# A nanobody against a Streptomyces phosphopantetheine-binding protein

Target: MTGGTPDIGRMWDGRFEEVLRRHLPAGDSVELRADHELSKLGLDSLEIIRLLLDMEESYAIAFPDERLTGETFQTVASLWAALCEVVAEQTVDG

Starting nanobody, numbered sequentially along its chain: QVQLQESGGGLVQPGGSLRLSCTASESILRIYGMGWYRQISGKERELVARIFIDEPDTDYSDSVKGRFTITRDNTKNTVYLQMNSLKRGDTAVYYCNAEAFLGHLELNIWGQGTQVTVSS

Computed backbone of the complex, before any changes:
């Protein structure tokens, strides 16, 4: 067993990837890159809404309106970054 | 589940009438415009009629003026297209369209389309 290999092309966790892939036409057959534009992955307006709702449910969060922008939904990385910030803002300290 | 729910298409004789309806799912969206486009076989999708939710503005293509009327239900995100004096040239797939904001993100949402066939 190795200690793991860093993957500089992948910055998100498995939950994010599983949720995102549920909304892609190519599903598991596409290699996701951080700079991949969501529109070029086949996400249209309706599927962006469905993806948002799925992420909110999966992470038990609610995106504030000010974060729901074209910049947030531009690439895989921008969506992941926005999600991380929202999760950090809404996580209860235990 | 978020989607546009279209109904009312079908087969009608020339001179007849049909009424299309379209409901946008009401969740986290702010709908500001709804309307209908159509795709006649072999042609590009074209505007038929559009209504703005917060203003009494309507927009019709010249080919349907005086025959088609778009209206909305003020209590929900539903629009109706009353199609009178239908002609064979009105045969097309009719698509509902909603113009909306998700927060600050502007979106255009399309229905699956409903077939309208005008034939004797």
């Amino acid at each position: 067993m190795t200690g793991g290999t860093p993957d500089i092309g992948r910055m998100w966790d498995g939950r994010f990837e599983e949720v995102l892939r549920r909304h892609l036409p190519a599903g598991d057959s596409v290699e996701l890159r951080a700079d991949h534009e969501l529109s070029k992955l086949g996400l249209d307006s309706l599927e962006i809404i469905r993806l948002l709702l799925d992420m909110e449910e999966s992470y038990a969060i609610a995106f504030p309106d000010e974060r729901l922008t074209g910049e947030t939904f531009q690439t895989v990385a921008s969506l992941w970054a926005a999600l991380c910030e929202v999760v950090a803002e809404q996580t209860v300290d235990g | 589940q978020v989607q546009l729910q279209e109904s009312g298409g079908g087969l009608v004789q020339p001179g007849g009438s049909l009424r299309l309806s379209c409901t946008a799912s009401e969740s986290i969206l702010r709908i500001y415009g709804m309307g209908w486009y159509r795709q006649i076989s072999g042609k590009e999708r074209e505007l038929v009629a559009r209504i703005f939710i917060d203003e009494p503005d309507t927009d019709y293509s010249d080919s349907v003026k005086g025959r088609f009327t778009i209206t909305r239900d003020n209590t929900k995100n539903t629009v109706y297209l009353q199609m009178n004096s239908l002609k064979r040239g009105d045969t097309a797939v009719y698509y509902c369209n909603a113009e909306a904001f998700l927060g600050h993100l502007e979106l255009n949402i399309w229905g699956q389309g409903t077939q309208v066939t005008v034939s004797s």

All structures and binding effects here are computed, not measured.

## Ile28Arg

Ile28, in the binder's CDR1 loop, rests against target Leu53. With arginine there, predicted affinity rises, and this design becomes the reference. Arg28 forms a salt bridge with target Glu56, which probably outweighs the lost hydrophobic contact.

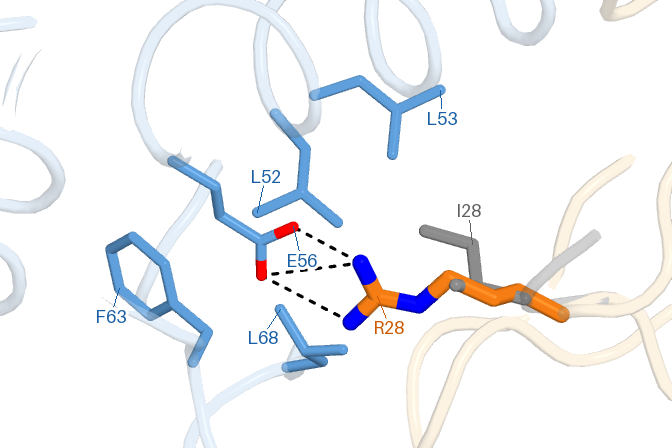
Ile28Arg near target Leu53 and Glu56, with the old side chain gray, the new one orange and target residues blue. Each close-up shows one of several predicted models, with close polar atoms joined by dashes; the discussion ignores those that don't recur across predictions.

## Arg28Tyr, Leu29Ile, His104Tyr and Leu105Ile

In CDR1, Arg28 pairs with target Glu56 and Leu29 touches Ile49. In CDR3, His104 contacts target Glu66, Leu105 meets Thr69 and Phe73, and both hydrogen-bond to Leu68, backbone to backbone. The design is far inferior by the score and yields no reliable complex. Tyrosine cannot preserve the salt bridge, but no replacement can be singled out.

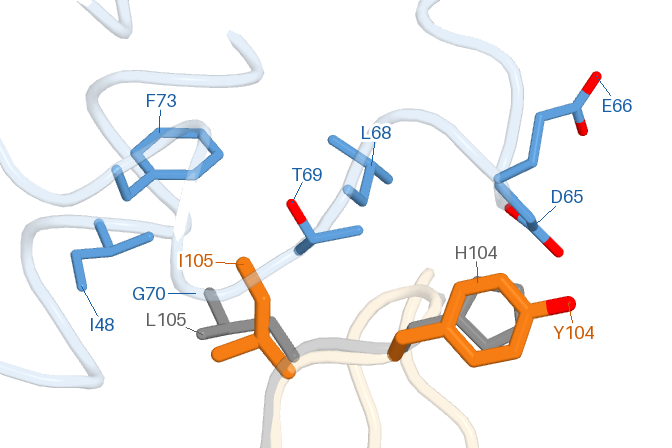
Leu105Ile and His104Tyr near target Glu66, Leu68 and Phe73.

## Leu102Lys

The binder's CDR3 residue Leu102 sits against target Ile49, Leu52 and Leu68. Lysine makes a poorer predicted binder, so leucine stays. Lys102 touches Leu52, Leu53 and Leu68 and pairs with Glu56, but Arg28 loses its own bridge to that glutamate. Binder Val2 also leaves Ile49, and His104 leaves Glu66. The new charge may merely displace an existing partner.

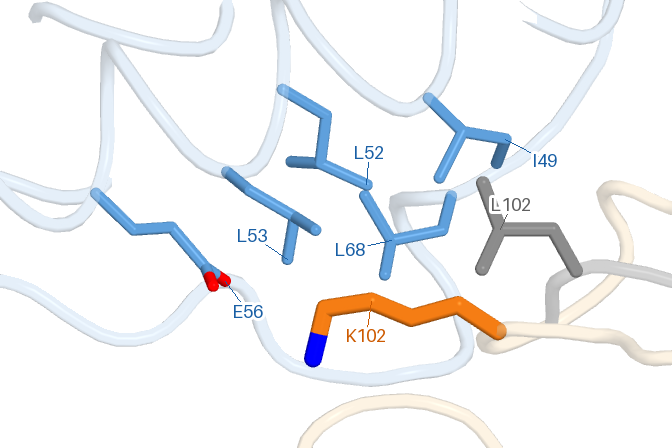
Leu102Lys among target Leu52, Leu53, Glu56 and Leu68.

## Leu29Tyr, Leu102Arg, Gly103Asp and Leu105Met

The binder's three leucines cover target Ile49, Leu52, Leu68 and Phe73, while Gly103 grazes Asp65 and Leu68. Predicted affinity falls sharply, and the nanobody cannot be placed with confidence. Adding charges and reshaping hydrophobic contacts could each contribute.

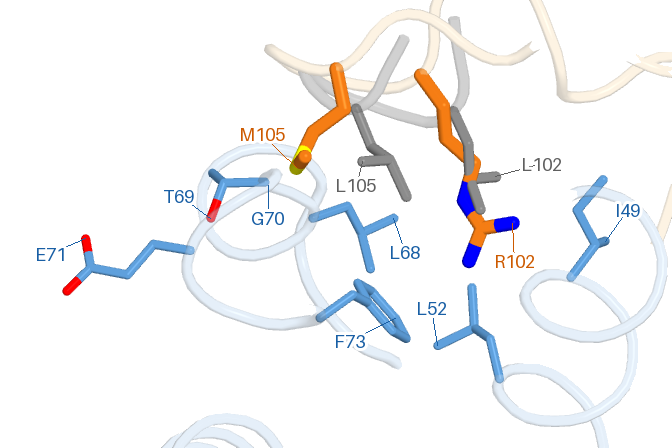
Leu105Met and Leu102Arg laid onto the reference pose, near target Leu52, Leu68 and Phe73.

## Leu105Trp

Binder Leu105 lies against target Thr69 and Phe73 and bonds to the Leu68 backbone. Tryptophan is predicted to weaken binding and is dropped. It keeps those interactions and also reaches Ile48 and Gly70, so the contacts do not explain the loss. The large ring may fit awkwardly.

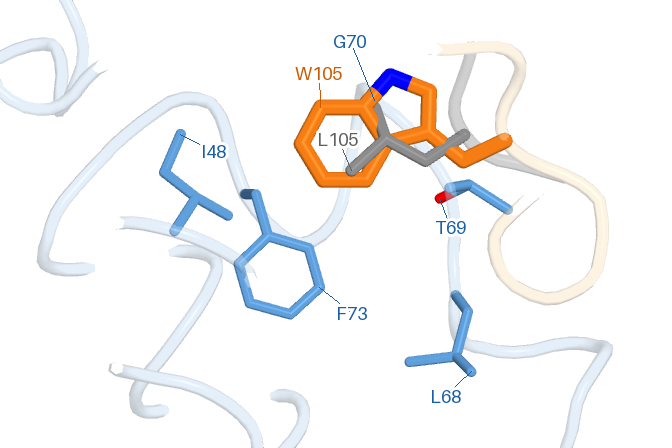
Leu105Trp beside target Ile48, Thr69, Gly70 and Phe73.

## Leu29Trp, His104Asn, Leu105Met and Leu107Ser

Binder Leu29 and CDR3's Leu107 share target Ile49, Leu107 also touches Ser45, and His104 and Leu105 hold the Leu68 backbone. This is a much poorer predicted binder, without a dependable bound position. Several hydrophobic contacts change together, leaving the cause unresolved.

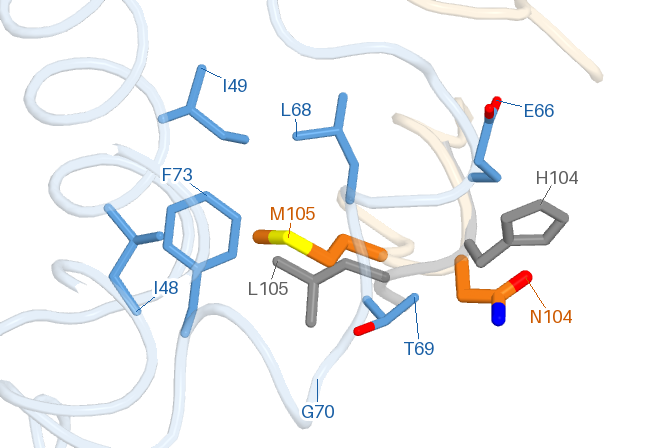
Leu105Met and His104Asn near target Glu66, Leu68 and Phe73.

## Leu29Val

Binder Leu29 leans on target Ile49. With valine, predicted affinity is essentially unchanged, and the reference stands. Val29 still reaches Ile49, suggesting that a shorter aliphatic side chain suffices.

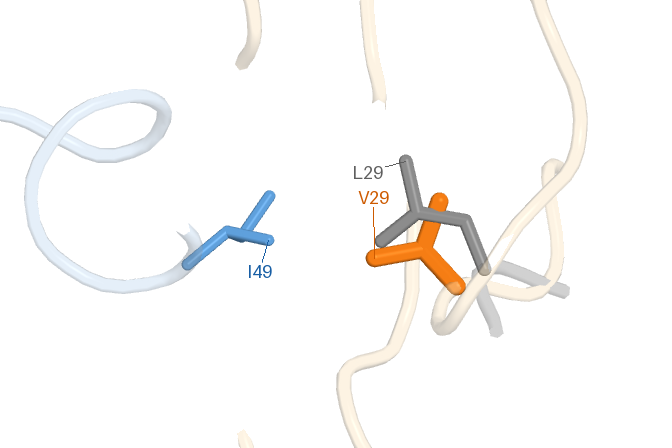
Leu29Val beside target Ile49.

## Arg28Ile, Asp57Ser, Thr58Ile and His104Tyr

Binder Arg28 pairs with target Glu56, His104 contacts Glu66 and Leu68, and CDR2's Asp57 and Thr58 make no lasting target contact. The combination is predicted to weaken binding greatly. Ile28 returns to Leu53, Tyr104 keeps the histidine's contacts and adds Asp65, and the CDR2 positions stay uninvolved. Giving up the salt bridge probably contributes, though the other replacements may matter too.

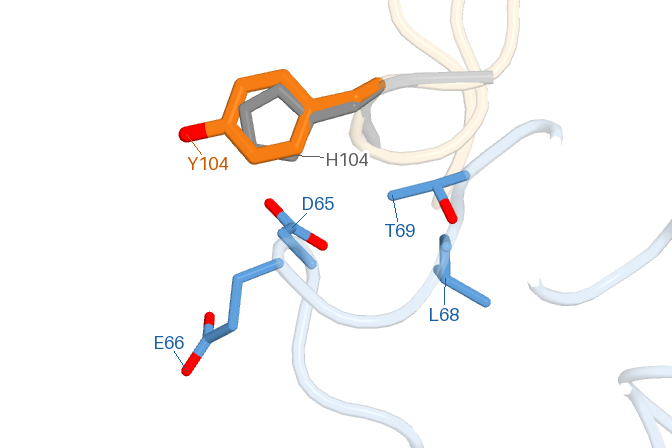
His104Tyr near target Asp65, Glu66 and Leu68.

## Gly103Phe

Binder Gly103 only brushes target Asp65 and Leu68. With phenylalanine, predicted affinity falls steeply and no credible complex emerges. There may be no room for a ring, or CDR3 may need a backbone shape that glycine adopts most easily.

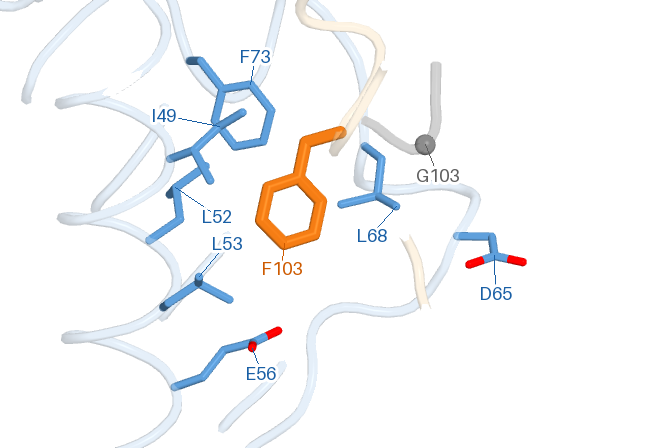
Gly103Phe with target Leu52, Asp65 and Leu68.

## Gly103Asp

The same binder glycine, next to target Asp65 and Leu68, now becomes aspartate. The design is far inferior by the score, and its placement is again uncertain. Repulsion from Asp65 is possible, but crowding or backbone strain would also account for phenylalanine. This replacement alone could explain the earlier loss in the combination containing it.

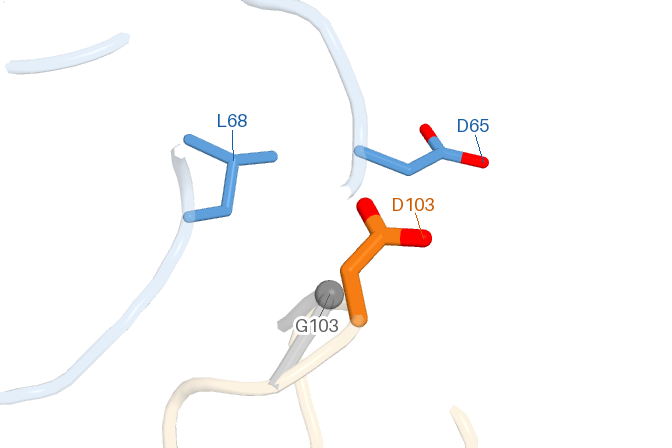
Gly103Asp near target Asp65 and Leu68.

## Leu29Val, Phe101Tyr, Glu106Gln and Leu107Thr

Binder Leu29 touches target Ile49, and Leu107 touches Ser45 and Ile49. Phe101 and Glu106, in CDR3, have no stable target partner. The result is a better predicted binder and becomes the reference.

Thr107 hydrogen-bonds to Ser45 and the Leu46 backbone while nestling against Ser45, Leu46 and Ile49. Val29 and Gln106 make only glancing contacts, and Tyr101 no steady ones. Binder Leu105 gains Ile49 and side contact with Leu68, His104 shifts from Glu66 to Thr69, Val2 leaves Ile49, and Asn108 loses its backbone bond to Ser45. Threonine's mix of hydroxyl and methyl groups plausibly suits this partly polar spot, but its contribution is not isolated.

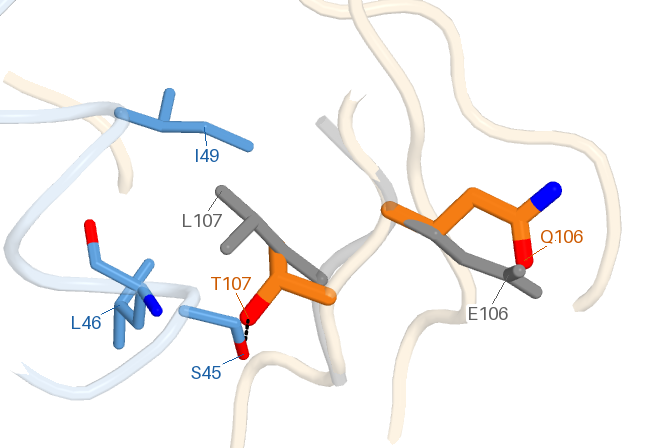
Leu107Thr and Glu106Gln near target Ser45, Leu46 and Ile49, with the old binder laid onto the new pose.

## Leu102Lys in the current reference

Binder Leu102 now contacts target Leu52 and Leu68. This time lysine is predicted to strengthen binding, and it is carried forward. Its hydrocarbon stem lies along Leu52, Leu53 and Leu68, and its charged tip takes Glu56 from Arg28, which also loses a hydrogen bond to the Phe63 backbone. Binder Glu26 gains contact with Leu53, and Val2 with Arg50.

Lysine has the same partners as before, so they do not explain the reversal. The four intervening replacements presumably help the loop accommodate it: an outcome can depend on its background.

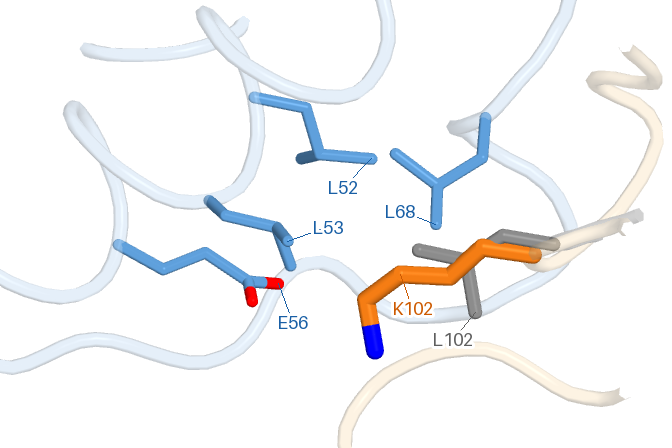
Leu102Lys with target Leu52, Leu53, Glu56 and Leu68.

## Glu26Asp, Val29Pro, Asn108Leu and Ile109Val

In CDR1, Glu26 rests on target Leu53 and Val29 skims Ile49 and Leu53. In CDR3, Asn108 and Ile109 just reach Leu46. Predicted affinity falls a long way. Pro29 and Val109 make firmer contact, Arg28 pairs with target Asp54, and His104 bonds to Asp65. However, Asp26 and Leu108 have no steady partner, Val2 loses its packing with Leu46 and Arg50, and Lys102 leaves Leu68. The interface seems to shift unfavorably, with no single cause identifiable.

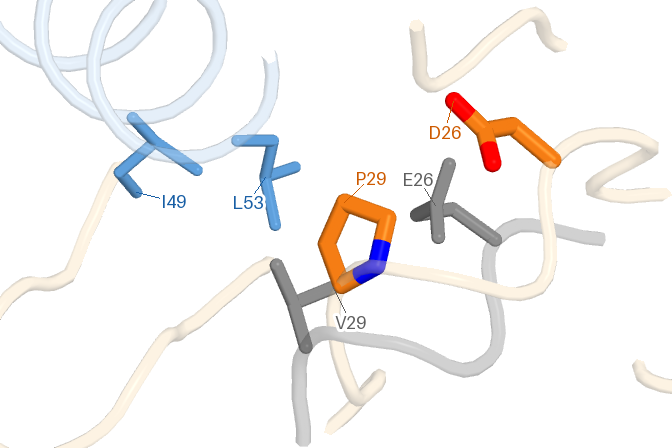
Val29Pro and Glu26Asp near target Ile49 and Leu53.

## Gly103Arg

Binder Gly103 still lies at the edge of contact with target Asp65 and Leu68. Arginine gives a much poorer predicted binder with no trustworthy complex. Since both charges and a neutral ring fare badly, space or backbone geometry is a likelier constraint than charge.

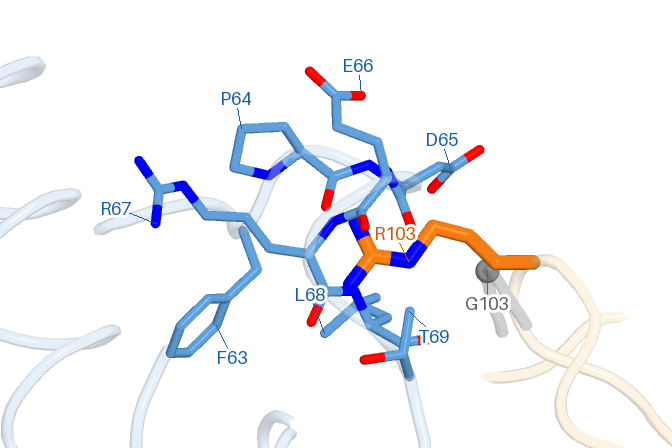
Gly103Arg laid onto the reference pose, near target Asp65, Glu66 and Leu68.

## Leu105Phe

Binder Leu105 now contacts target Ile49, Leu68, Thr69 and Phe73 and retains its backbone bond to Leu68. Phenylalanine is far inferior by the score. The ring adds Ile48, Leu52 and Gly70, but the backbone bond disappears and Lys102 moves from Leu52 to Ile49. As with tryptophan, wider contact probably comes at the cost of fit.

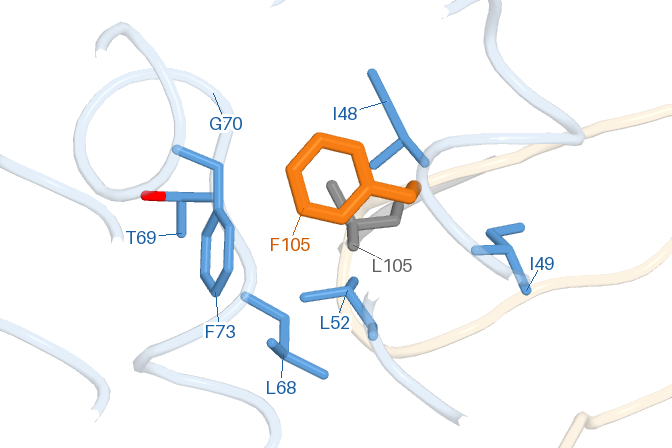
Leu105Phe among target Ile48, Leu52, Leu68 and Phe73.

## Asn108Leu

Binder Asn108 has only marginal contact with target Leu46. Leucine leaves predicted affinity about level and is not adopted. It is just as peripheral, so it probably does not by itself explain the loss in the earlier combination containing it.

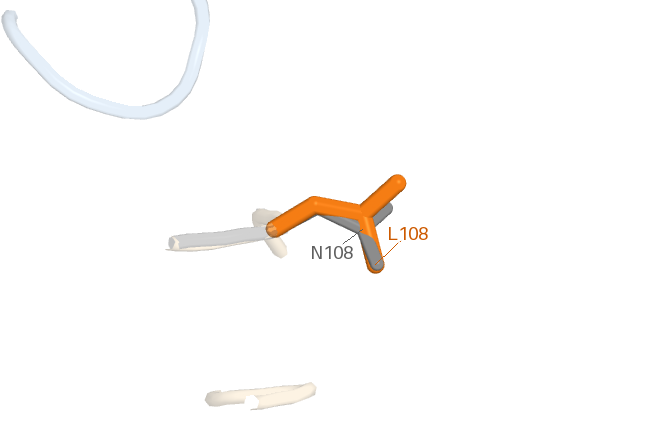
Asn108Leu, with no target residue close enough to draw.

## Gly103Ala

Binder Gly103, lightly touching target Asp65 and Leu68, gains only a methyl group. Predicted affinity falls, and glycine stays. Ala103 presses against both residues, while His104 and Leu105 lose their backbone hydrogen bonds to Leu68. Even the smallest addition appears to push the loop out of alignment, which fits the larger losses with bigger side chains.

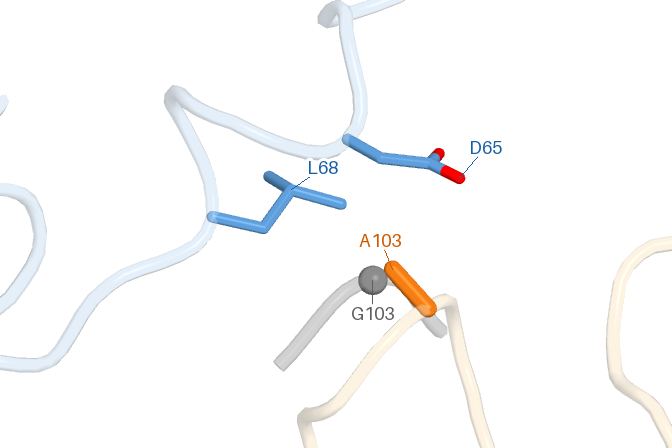
Gly103Ala against target Asp65 and Leu68.

## Val29Arg

Binder Val29 sits loosely beside target Ile49 and Leu53. Arginine is predicted to weaken binding severely, and no convincing complex forms. A long, charged side chain probably suits this hydrophobic surface poorly, whereas leucine and valine are both tolerated.

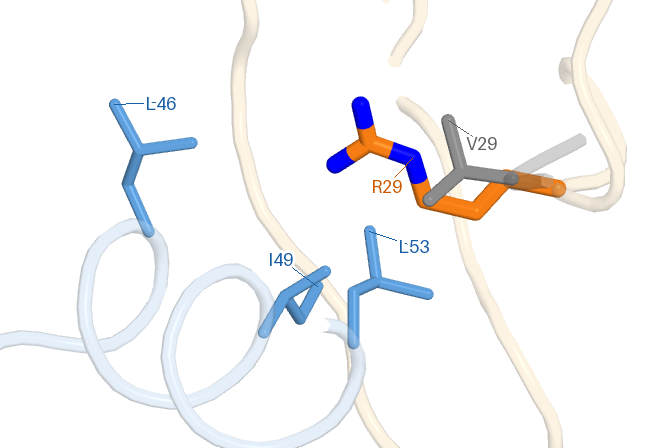
Val29Arg near target Leu46, Ile49 and Leu53.

## The final design

The best design carries Ile28Arg, Leu29Val, Phe101Tyr, Leu102Lys, Glu106Gln and Leu107Thr. It is a far better predicted binder than the starting nanobody, with a confidently modelled interface.

Final sequence: QVQLQESGGGLVQPGGSLRLSCTASESRVRIYGMGWYRQISGKERELVARIFIDEPDTDYSDSVKGRFTITRDNTKNTVYLQMNSLKRGDTAVYYCNAEAYKGHLQTNIWGQGTQVTVSS

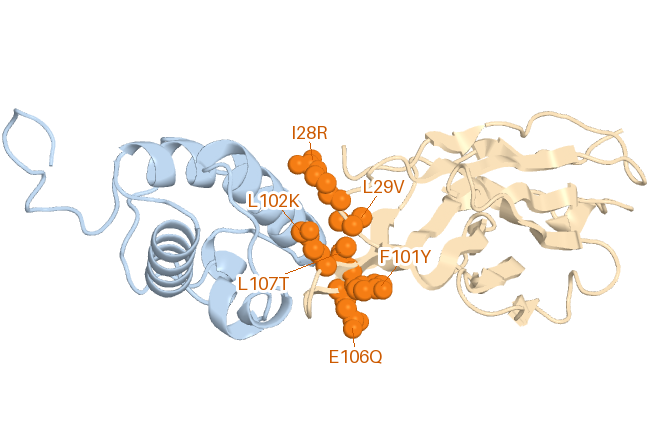
The final complex, with the target pale blue, the binder pale orange and side chains that differ from the start as orange spheres.

## What this target wants from a binder

The predictions favor a CDR3 whose backbone pairs with target Leu68 through binder positions 104 and 105. They favor glycine at 103, where every alternative tried is inferior, and leucine at 105, covering target Ile49, Leu68, Thr69 and Phe73. Aromatic rings at 105 touch more but lower predicted affinity.

The predictions also favor a positive partner for target Glu56. Binder Arg28 supplies it first; Lys102 takes over, covering Leu52, Leu53 and Leu68 as well, but helps only in the later background. Near target Ser45 and Leu46, a small hydrogen-bonding residue such as Thr107 looks suitable, although it succeeds only as part of a group.

At the margins, binder Val2 meets target Leu46 and Arg50, and Glu26 and Arg28 rest on Leu53. Position 108 accepts asparagine or leucine, while the predictions favor keeping 29 as valine or leucine and avoiding arginine there. Above all, they discourage added bulk that disturbs the backbone pairing with Leu68.